Mutating a minibinder against an HPr family phosphocarrier protein

The target is an HPr family phosphocarrier protein from Thermoprotei.

Target sequence: MTVEASFKILNRLGLHARPAALFVKTCRKFKSKIVIFKGDRMADAKNILQVLALDVNQGDEIKVVIEGEDEKEAYMEIENLIKKVLPEVDRG

Starting binder: NVDFANMSPREARRFLKKSGILDLVELVGILVSEEMARRGSGAAAERLVQEFIRIVKRRLGVSDDDDDFLDFIRELVYKVAEKRLREQQ

This is the structural model for those sequences.
């Protein structure tokens, strides 16, 4: 079973600097495999270097694919992170 | 303009913390420690560190002449990685 969802990135820094660190730290809490896509490119959401290399900026859309025993919990926290937490971290 | 060439280690650490790069150092250190534990080889770990240095260099506009600042970051990553390896044993 898998969970797939797409999100528009709203925060000013996208997935760079502190927002990227927070995103990767959050994903590493879960046992599920978590992969993010920007168009044809993909990154292991638990690997900070891959996430940074994906070059996700404000306004970009990413697809998140989650597979594992805690996939629903991971989805709920990732959704809250992207929609609510990250915009507050760097709303500058 | 930030003067990376004349930045003390204390000033450099403060700058990295304020810019959010220190959080990235922690996560890269984890990756480096995992690579070191898996292969026992320094070459693959060094490639991860150099990839991170390129990212920092591009984002901060650090010139090649600011070797001391980049070396500080490199050493900090390895310090994190080595600490995590010891904790895993």
């Amino acid at each position: 079973m898998t969970v797939e969802a797409s999100f528009k990135i709203l925060n000013r820094l996208g997935l760079h600097a502190r927002p990227a660190a927070l995103f990767v730290k959050t994903c590493r809490k879960f046992k599920s495999k978590i992969v993010i896509f920007k168009g044809d490119r993909m990154a292991d959401a638990k690997n900070i270097l891959q996430v940074l290399a994906l070059d996700v900026n404000q306004g970009d859309e990413i697809k998140v694919v989650i597979e594992g025993e805690d996939e629903k919990e991971a989805y709920m926290e990732i959704e809250n992170l992207i929609k609510k937490v990250l915009p507050e971290v760097d709303r500058g | 303009n930030v003067d990376f060439a004349n930045m003390s280690p204390r000033e450099a650490r403060r700058f990295l913390k304020k810019s959010g790069i220190l959080d990235l150092v922690e996560l890269v250190g984890i990756l480096v420690s995992e690579e070191m534990a898996r292969r026992g080889s320094g070459a693959a770990a060094e490639r991860l560190v150099q990839e991170f240095i390129r990212i920092v260099k591009r984002r901060l506009g650090v010139s090649d002449d600011d070797d001391d600042f980049l070396d500080f970051i490199r050493e900090l990553v390895y310090k994190v990685a080595e600490k995590r390896l010891r904790e895993q044993q």

Every structure here is predicted, and every binding outcome is computed from the modelled interface rather than measured.

1. The first trial is K17E+L31Q. The binder's Lys17 hydrogen-bonds through its backbone to target Arg18, while Leu31, on helix 2, rests against target Asn47 and Leu49. Predicted affinity increases, and this design becomes the baseline. Glu17 keeps the backbone bond, and Gln31 now hydrogen-bonds to target Asn47 and the backbone of Ile48. Satisfying those polar groups is the likeliest benefit, although the mutations are not tested separately.

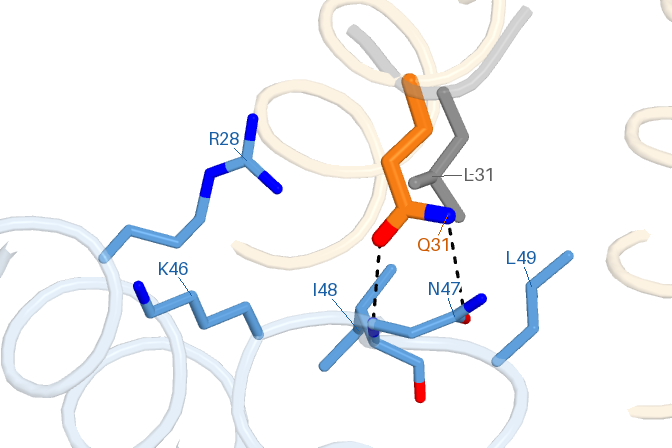
L31Q beside target Arg28, Asn47, Ile48 and Leu49, with the old side chain gray, the new one orange and target residues blue. Dashes in these pictures mark polar contacts in a single prediction; only those that persist from model to model count as bonds in the text.

2. Next comes D23S+L24Y+E34D+F52I. Binder Asp23 and Glu34 form salt bridges with target Arg18 and Arg28, respectively; Leu24 sits among target Ala17, Ala21, Ile48 and Leu52; and binder Phe52 meets target Leu49. The set is predicted to diminish binding sharply. The binder cannot be placed reliably, so crowding by the tyrosine and loss of the Asp23 charge are only guesses at the cause.

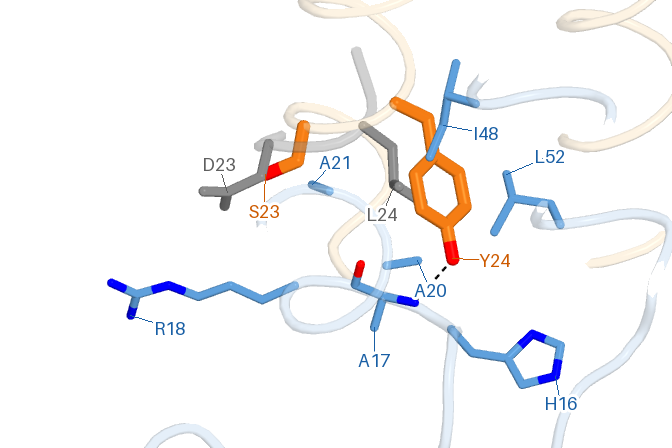
L24Y and D23S, with target Ala17, Arg18, Ala21, Ile48 and Leu52.

3. L27A+V28L changes neighbours on helix 2. Leu27 lies against target Ala21, Val24 and Ile48, while Val28 only grazes target Ile48 and Leu49. Predicted affinity is about the same, and the baseline stays. Ala27 retains just the Ile48 contact, but Leu28 engages Ile48 and Leu49, so packing gained at one position may offset packing lost at the other.

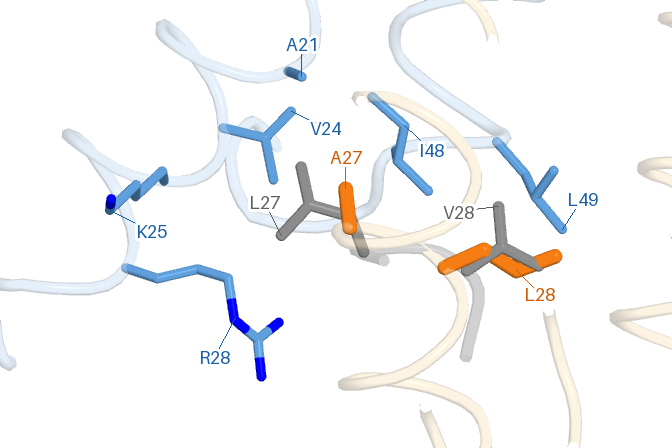
L27A and V28L, with target Ala21, Val24, Ile48 and Leu49.

4. In A12R+Q31N+R39S+V80I, only Gln31 starts with steady contacts, to target Asn47 and Ile48. The result is a large predicted loss. Asn31 still bonds to Asn47 but misses the Ile48 backbone, and binder Asp23 switches its salt bridge from target Arg18 to Lys25. Asparagine is probably a methylene too short, though the other mutations may contribute.

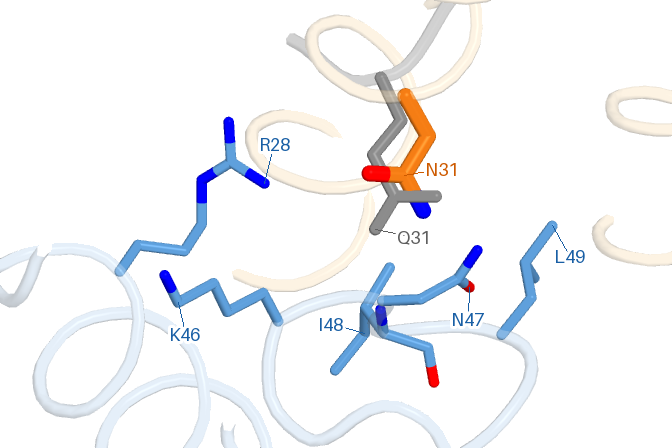
Q31N, with target Asn47, Ile48 and Leu49.

5. L24V+Q31W+E51L+I55V spans helices 2 and 3. Leu24 occupies the hydrophobic patch around target Ile48, Gln31 bonds to target Asn47 and Ile48, and binder Glu51 and Ile55 touch target Leu49 and Leu52, respectively. Predicted affinity is far lower. No dependable binding mode emerges, but tryptophan seems unlikely to reproduce the glutamine's hydrogen bonds.

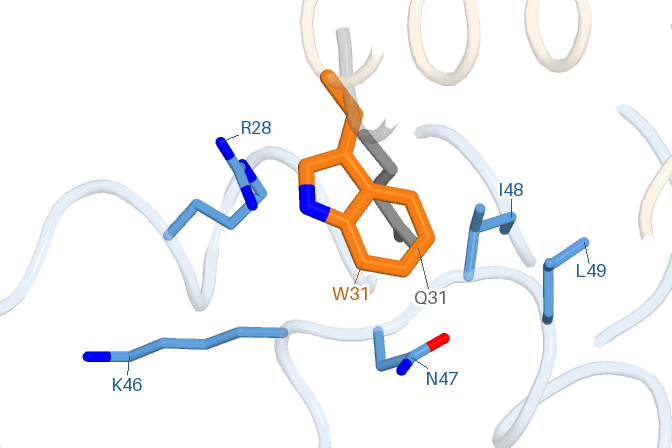
Q31W, with target Lys46, Asn47, Ile48 and Leu49.

6. I30K replaces a helix 2 isoleucine that just brushes target Arg28. The mutation is expected to reduce affinity. Lys30 brings a positive charge close to that arginine, making repulsion the natural explanation.

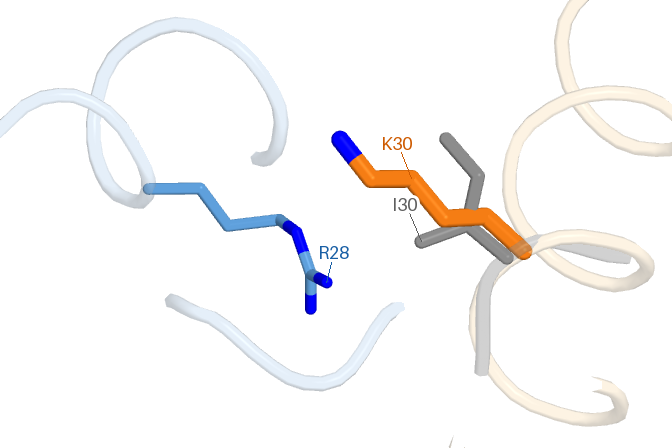
I30K, with target Arg28.

7. E34D shortens the binder acid that pairs with target Arg28. Predicted affinity decreases. Asp34 still forms the salt bridge, so the contacts alone do not explain the difference; the longer glutamate may reach the arginine with better geometry.

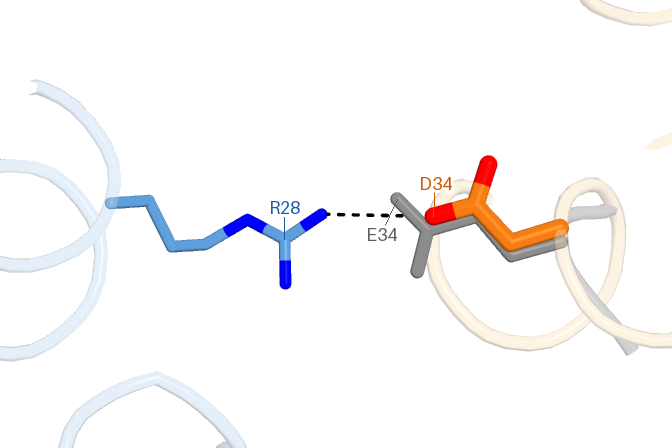
E34D, with target Arg28.

8. This trial combines K18E+L24Q+E34Y+R59H. On the binder, Lys18 skims target Arg18, Leu24 fills the hydrophobic patch, Glu34 pairs with target Arg28, and Arg59 lies against target His16. The combination is expected to reduce affinity greatly. The modelled complex is too uncertain to read, though a polar amide in the patch and the removal of a salt bridge are both plausible costs.

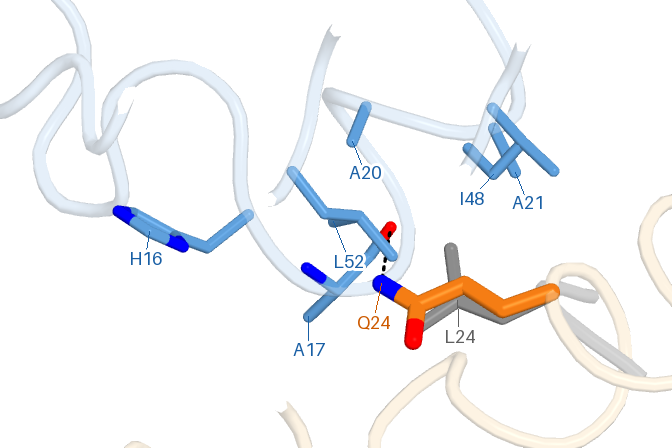
L24Q, with target Ala17, Ala21, Ile48 and Leu52.

9. E51W alters a helix 3 glutamate that leans on target Leu49. Predicted binding is essentially unchanged, and the mutation is not kept. Trp51 covers target Leu49, Gln50 and Ala53, which suggests that extra surface contact here is worth little.

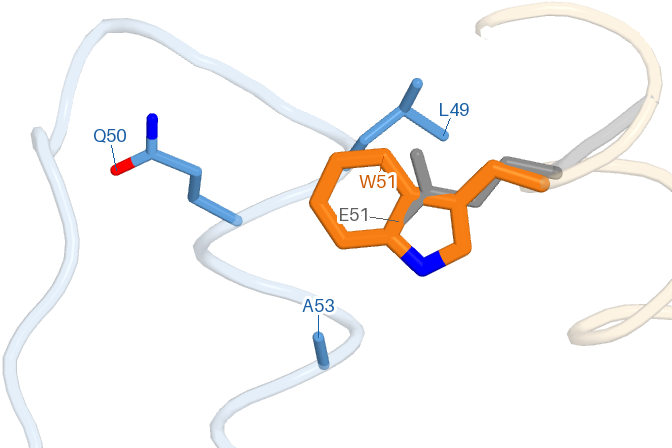
E51W, with target Leu49, Gln50 and Ala53.

10. S19P+F52W changes binder Ser19, in marginal contact with target Ala17, and Phe52, which rests on target Leu49. Predicted affinity decreases steeply. Both new residues keep those contacts, and binder Ile55 now reaches Leu49 too, so the contacts offer no clear reason. Proline might disturb the end of helix 1, or the larger indole might fit poorly.

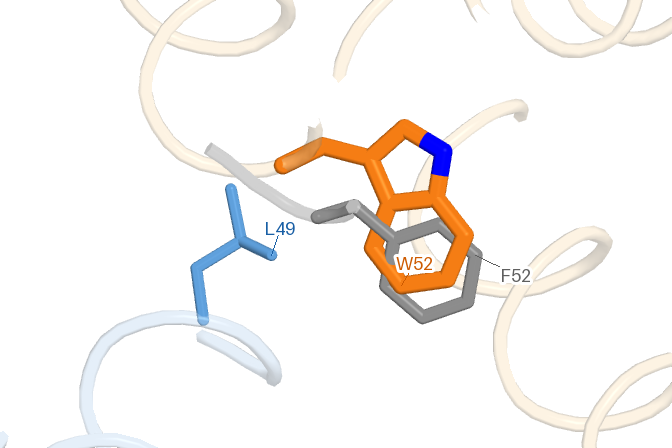
F52W, with target Leu49.

11. R39T changes a helix 2 arginine with no consistent target contact. It is predicted to boost binding and joins the baseline. Thr39 makes no steady contact either, but binder Gly20 gains a backbone-to-backbone hydrogen bond with target Arg18. The effect is presumably indirect, perhaps a small shift in how the binder sits.

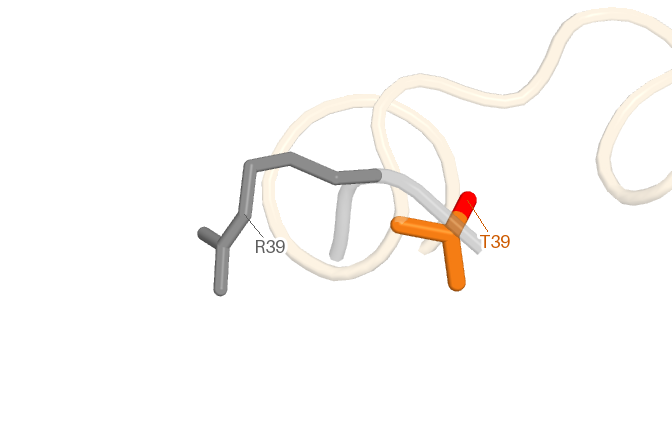
R39T, with no target residue near enough to draw.

12. Q31S changes only the glutamine that bonds to target Asn47 and the Ile48 backbone. A large predicted loss follows. Ser31 hardly reaches either residue, and although binder Lys18 and Val28 pick up contacts, the Gly20 bond and Glu51 packing disappear. As with asparagine, polarity without sufficient length appears inadequate.

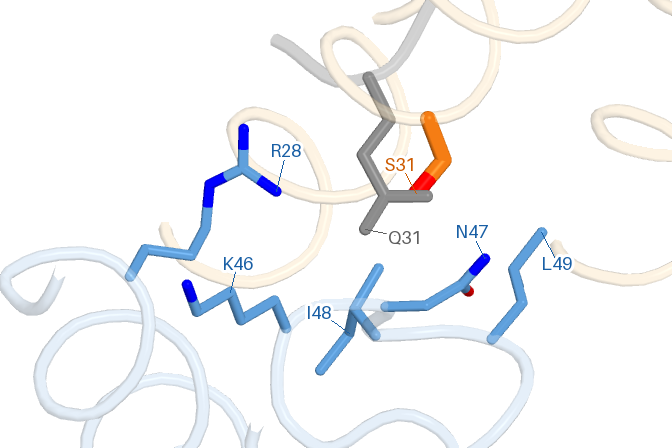
Q31S, with target Asn47, Ile48 and Leu49.

13. In K18E+I21Y+M36L+V77I, binder Lys18 lightly touches target Arg18, and the others have no regular target partner. Predicted affinity is higher, and all four mutations enter the baseline. Tyr21 now lies against target Ala17, while Glu18 remains peripheral. Binder Phe52 also reaches target Leu52, and binder Arg59 forms a salt bridge with target Asp55. The added contacts may explain the gain, but no single mutation can take the credit.

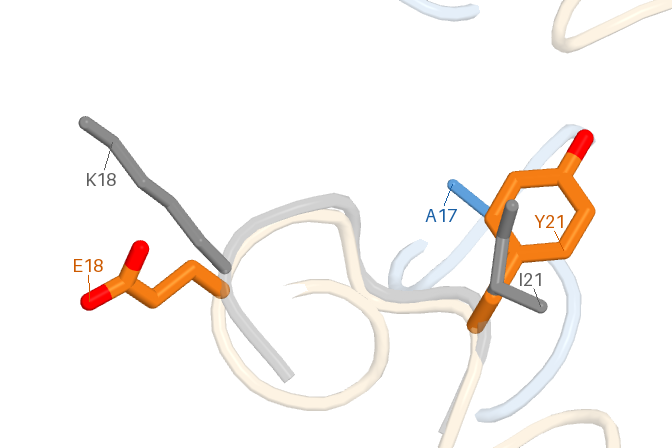
I21Y and K18E, with target Ala17.

14. Q31K+R59Q replaces the glutamine bonded to target Asn47 and Ile48, along with the helix 3 arginine that engages target His16 and Asp55. The pair is predicted to diminish binding substantially. Lys31 loses the hydrogen bonds and sits near the positive target Arg28, while Gln59 keeps a bond to His16 but loses the salt bridge. Either change could be costly.

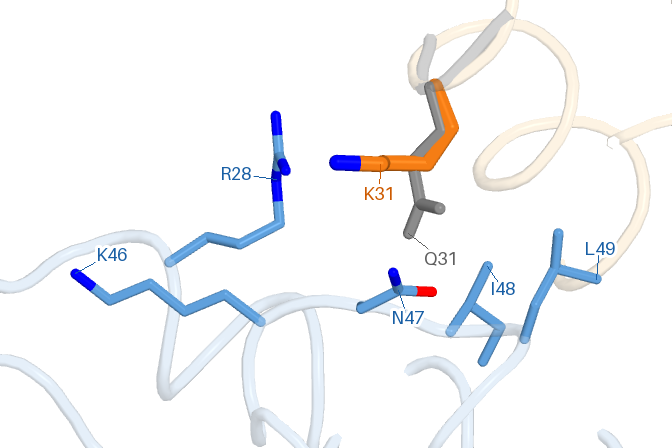
Q31K, with target Arg28, Asn47 and Ile48.

15. L24T+D65A involves Leu24, in the hydrophobic patch, and a binder loop aspartate without steady target contact. Predicted affinity holds roughly level, so the baseline stands. Thr24 gives up target Ala21 but keeps Ala17, Ile48 and Leu52. A smaller residue seems tolerable here, which cautions against blaming position 24 alone for the earlier losses.

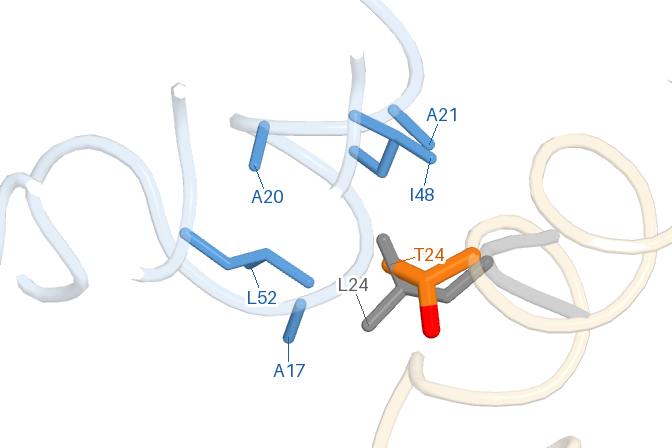
L24T, with target Ala17, Ala21, Ile48 and Leu52.

16. L27I+V28F+L48Y+E51F reshapes helices 2 and 3. Leu27 contacts target Ala21, Val24, Lys25 and Ile48, Val28 grazes target Ile48 and Leu49, and binder Leu48 and Glu51 both meet Leu49. Predicted affinity is lower. Phe28 and Phe51 extend to target Leu52, but binder Gln31 loses its bond to target Asn47, and binder Phe52 loses its packing. The new rings may displace more useful interactions.

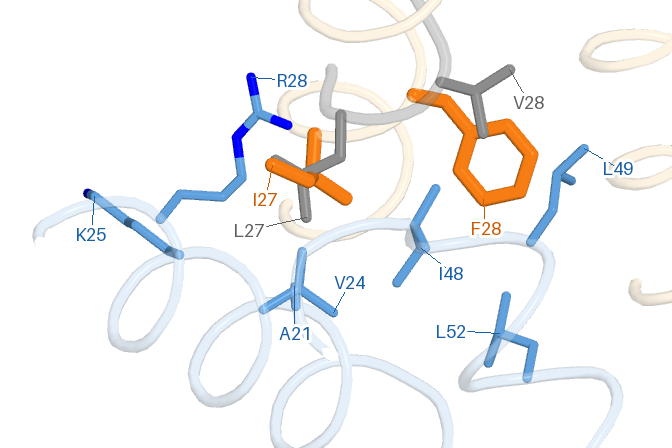
L27I and V28F, with target Ala21, Val24, Ile48, Leu49 and Leu52.

The best design is the baseline from trial 13, carrying K17E+K18E+I21Y+L31Q+M36L+R39T+V77I. Its predicted affinity is far higher than that of the starting binder, and its interface is modelled with confidence.

Final binder: NVDFANMSPREARRFLEESGYLDLVELVGIQVSEELARTGSGAAAERLVQEFIRIVKRRLGVSDDDDDFLDFIRELIYKVAEKRLREQQ

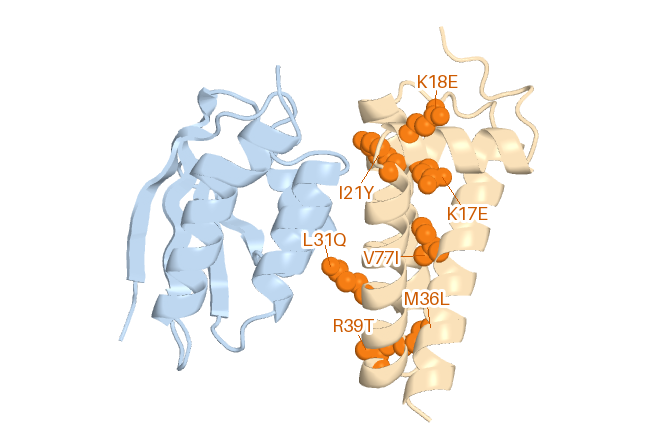
The final complex, with the target pale blue, the binder pale orange and side chains that differ from the start shown as orange spheres.

For this target, the predictions favor a moderately sized hydrophobic centre bordered by well-placed polar groups. Binder Leu24 and Leu27 cover the surface around target Ala21 and Ile48, while binder Leu48, Phe52 and Ile55 cover target Leu49 and Leu52. There is some latitude: Thr24, Trp51, and Ala27 paired with Leu28 all appear in designs with little predicted change. The clearest preference is for glutamine at binder position 31, long enough to hydrogen-bond to both target Asn47 and the Ile48 backbone.

Around that centre, the favored design matches charges, with binder Asp23 facing target Arg18, Glu34 facing target Arg28, and Arg59 facing target Asp55. It also holds Arg18 through the backbone at binder positions 17 and 20, sets Tyr21 against target Ala17, and has threonine at position 39, outside the contact surface. The predictions argue against positive charge near target Arg28 and shorter side chains at binder positions 31 and 34. Less certainly, they also disfavor crowding several aromatic rings around target Leu49, or combining Pro19 with Trp52 on the binder.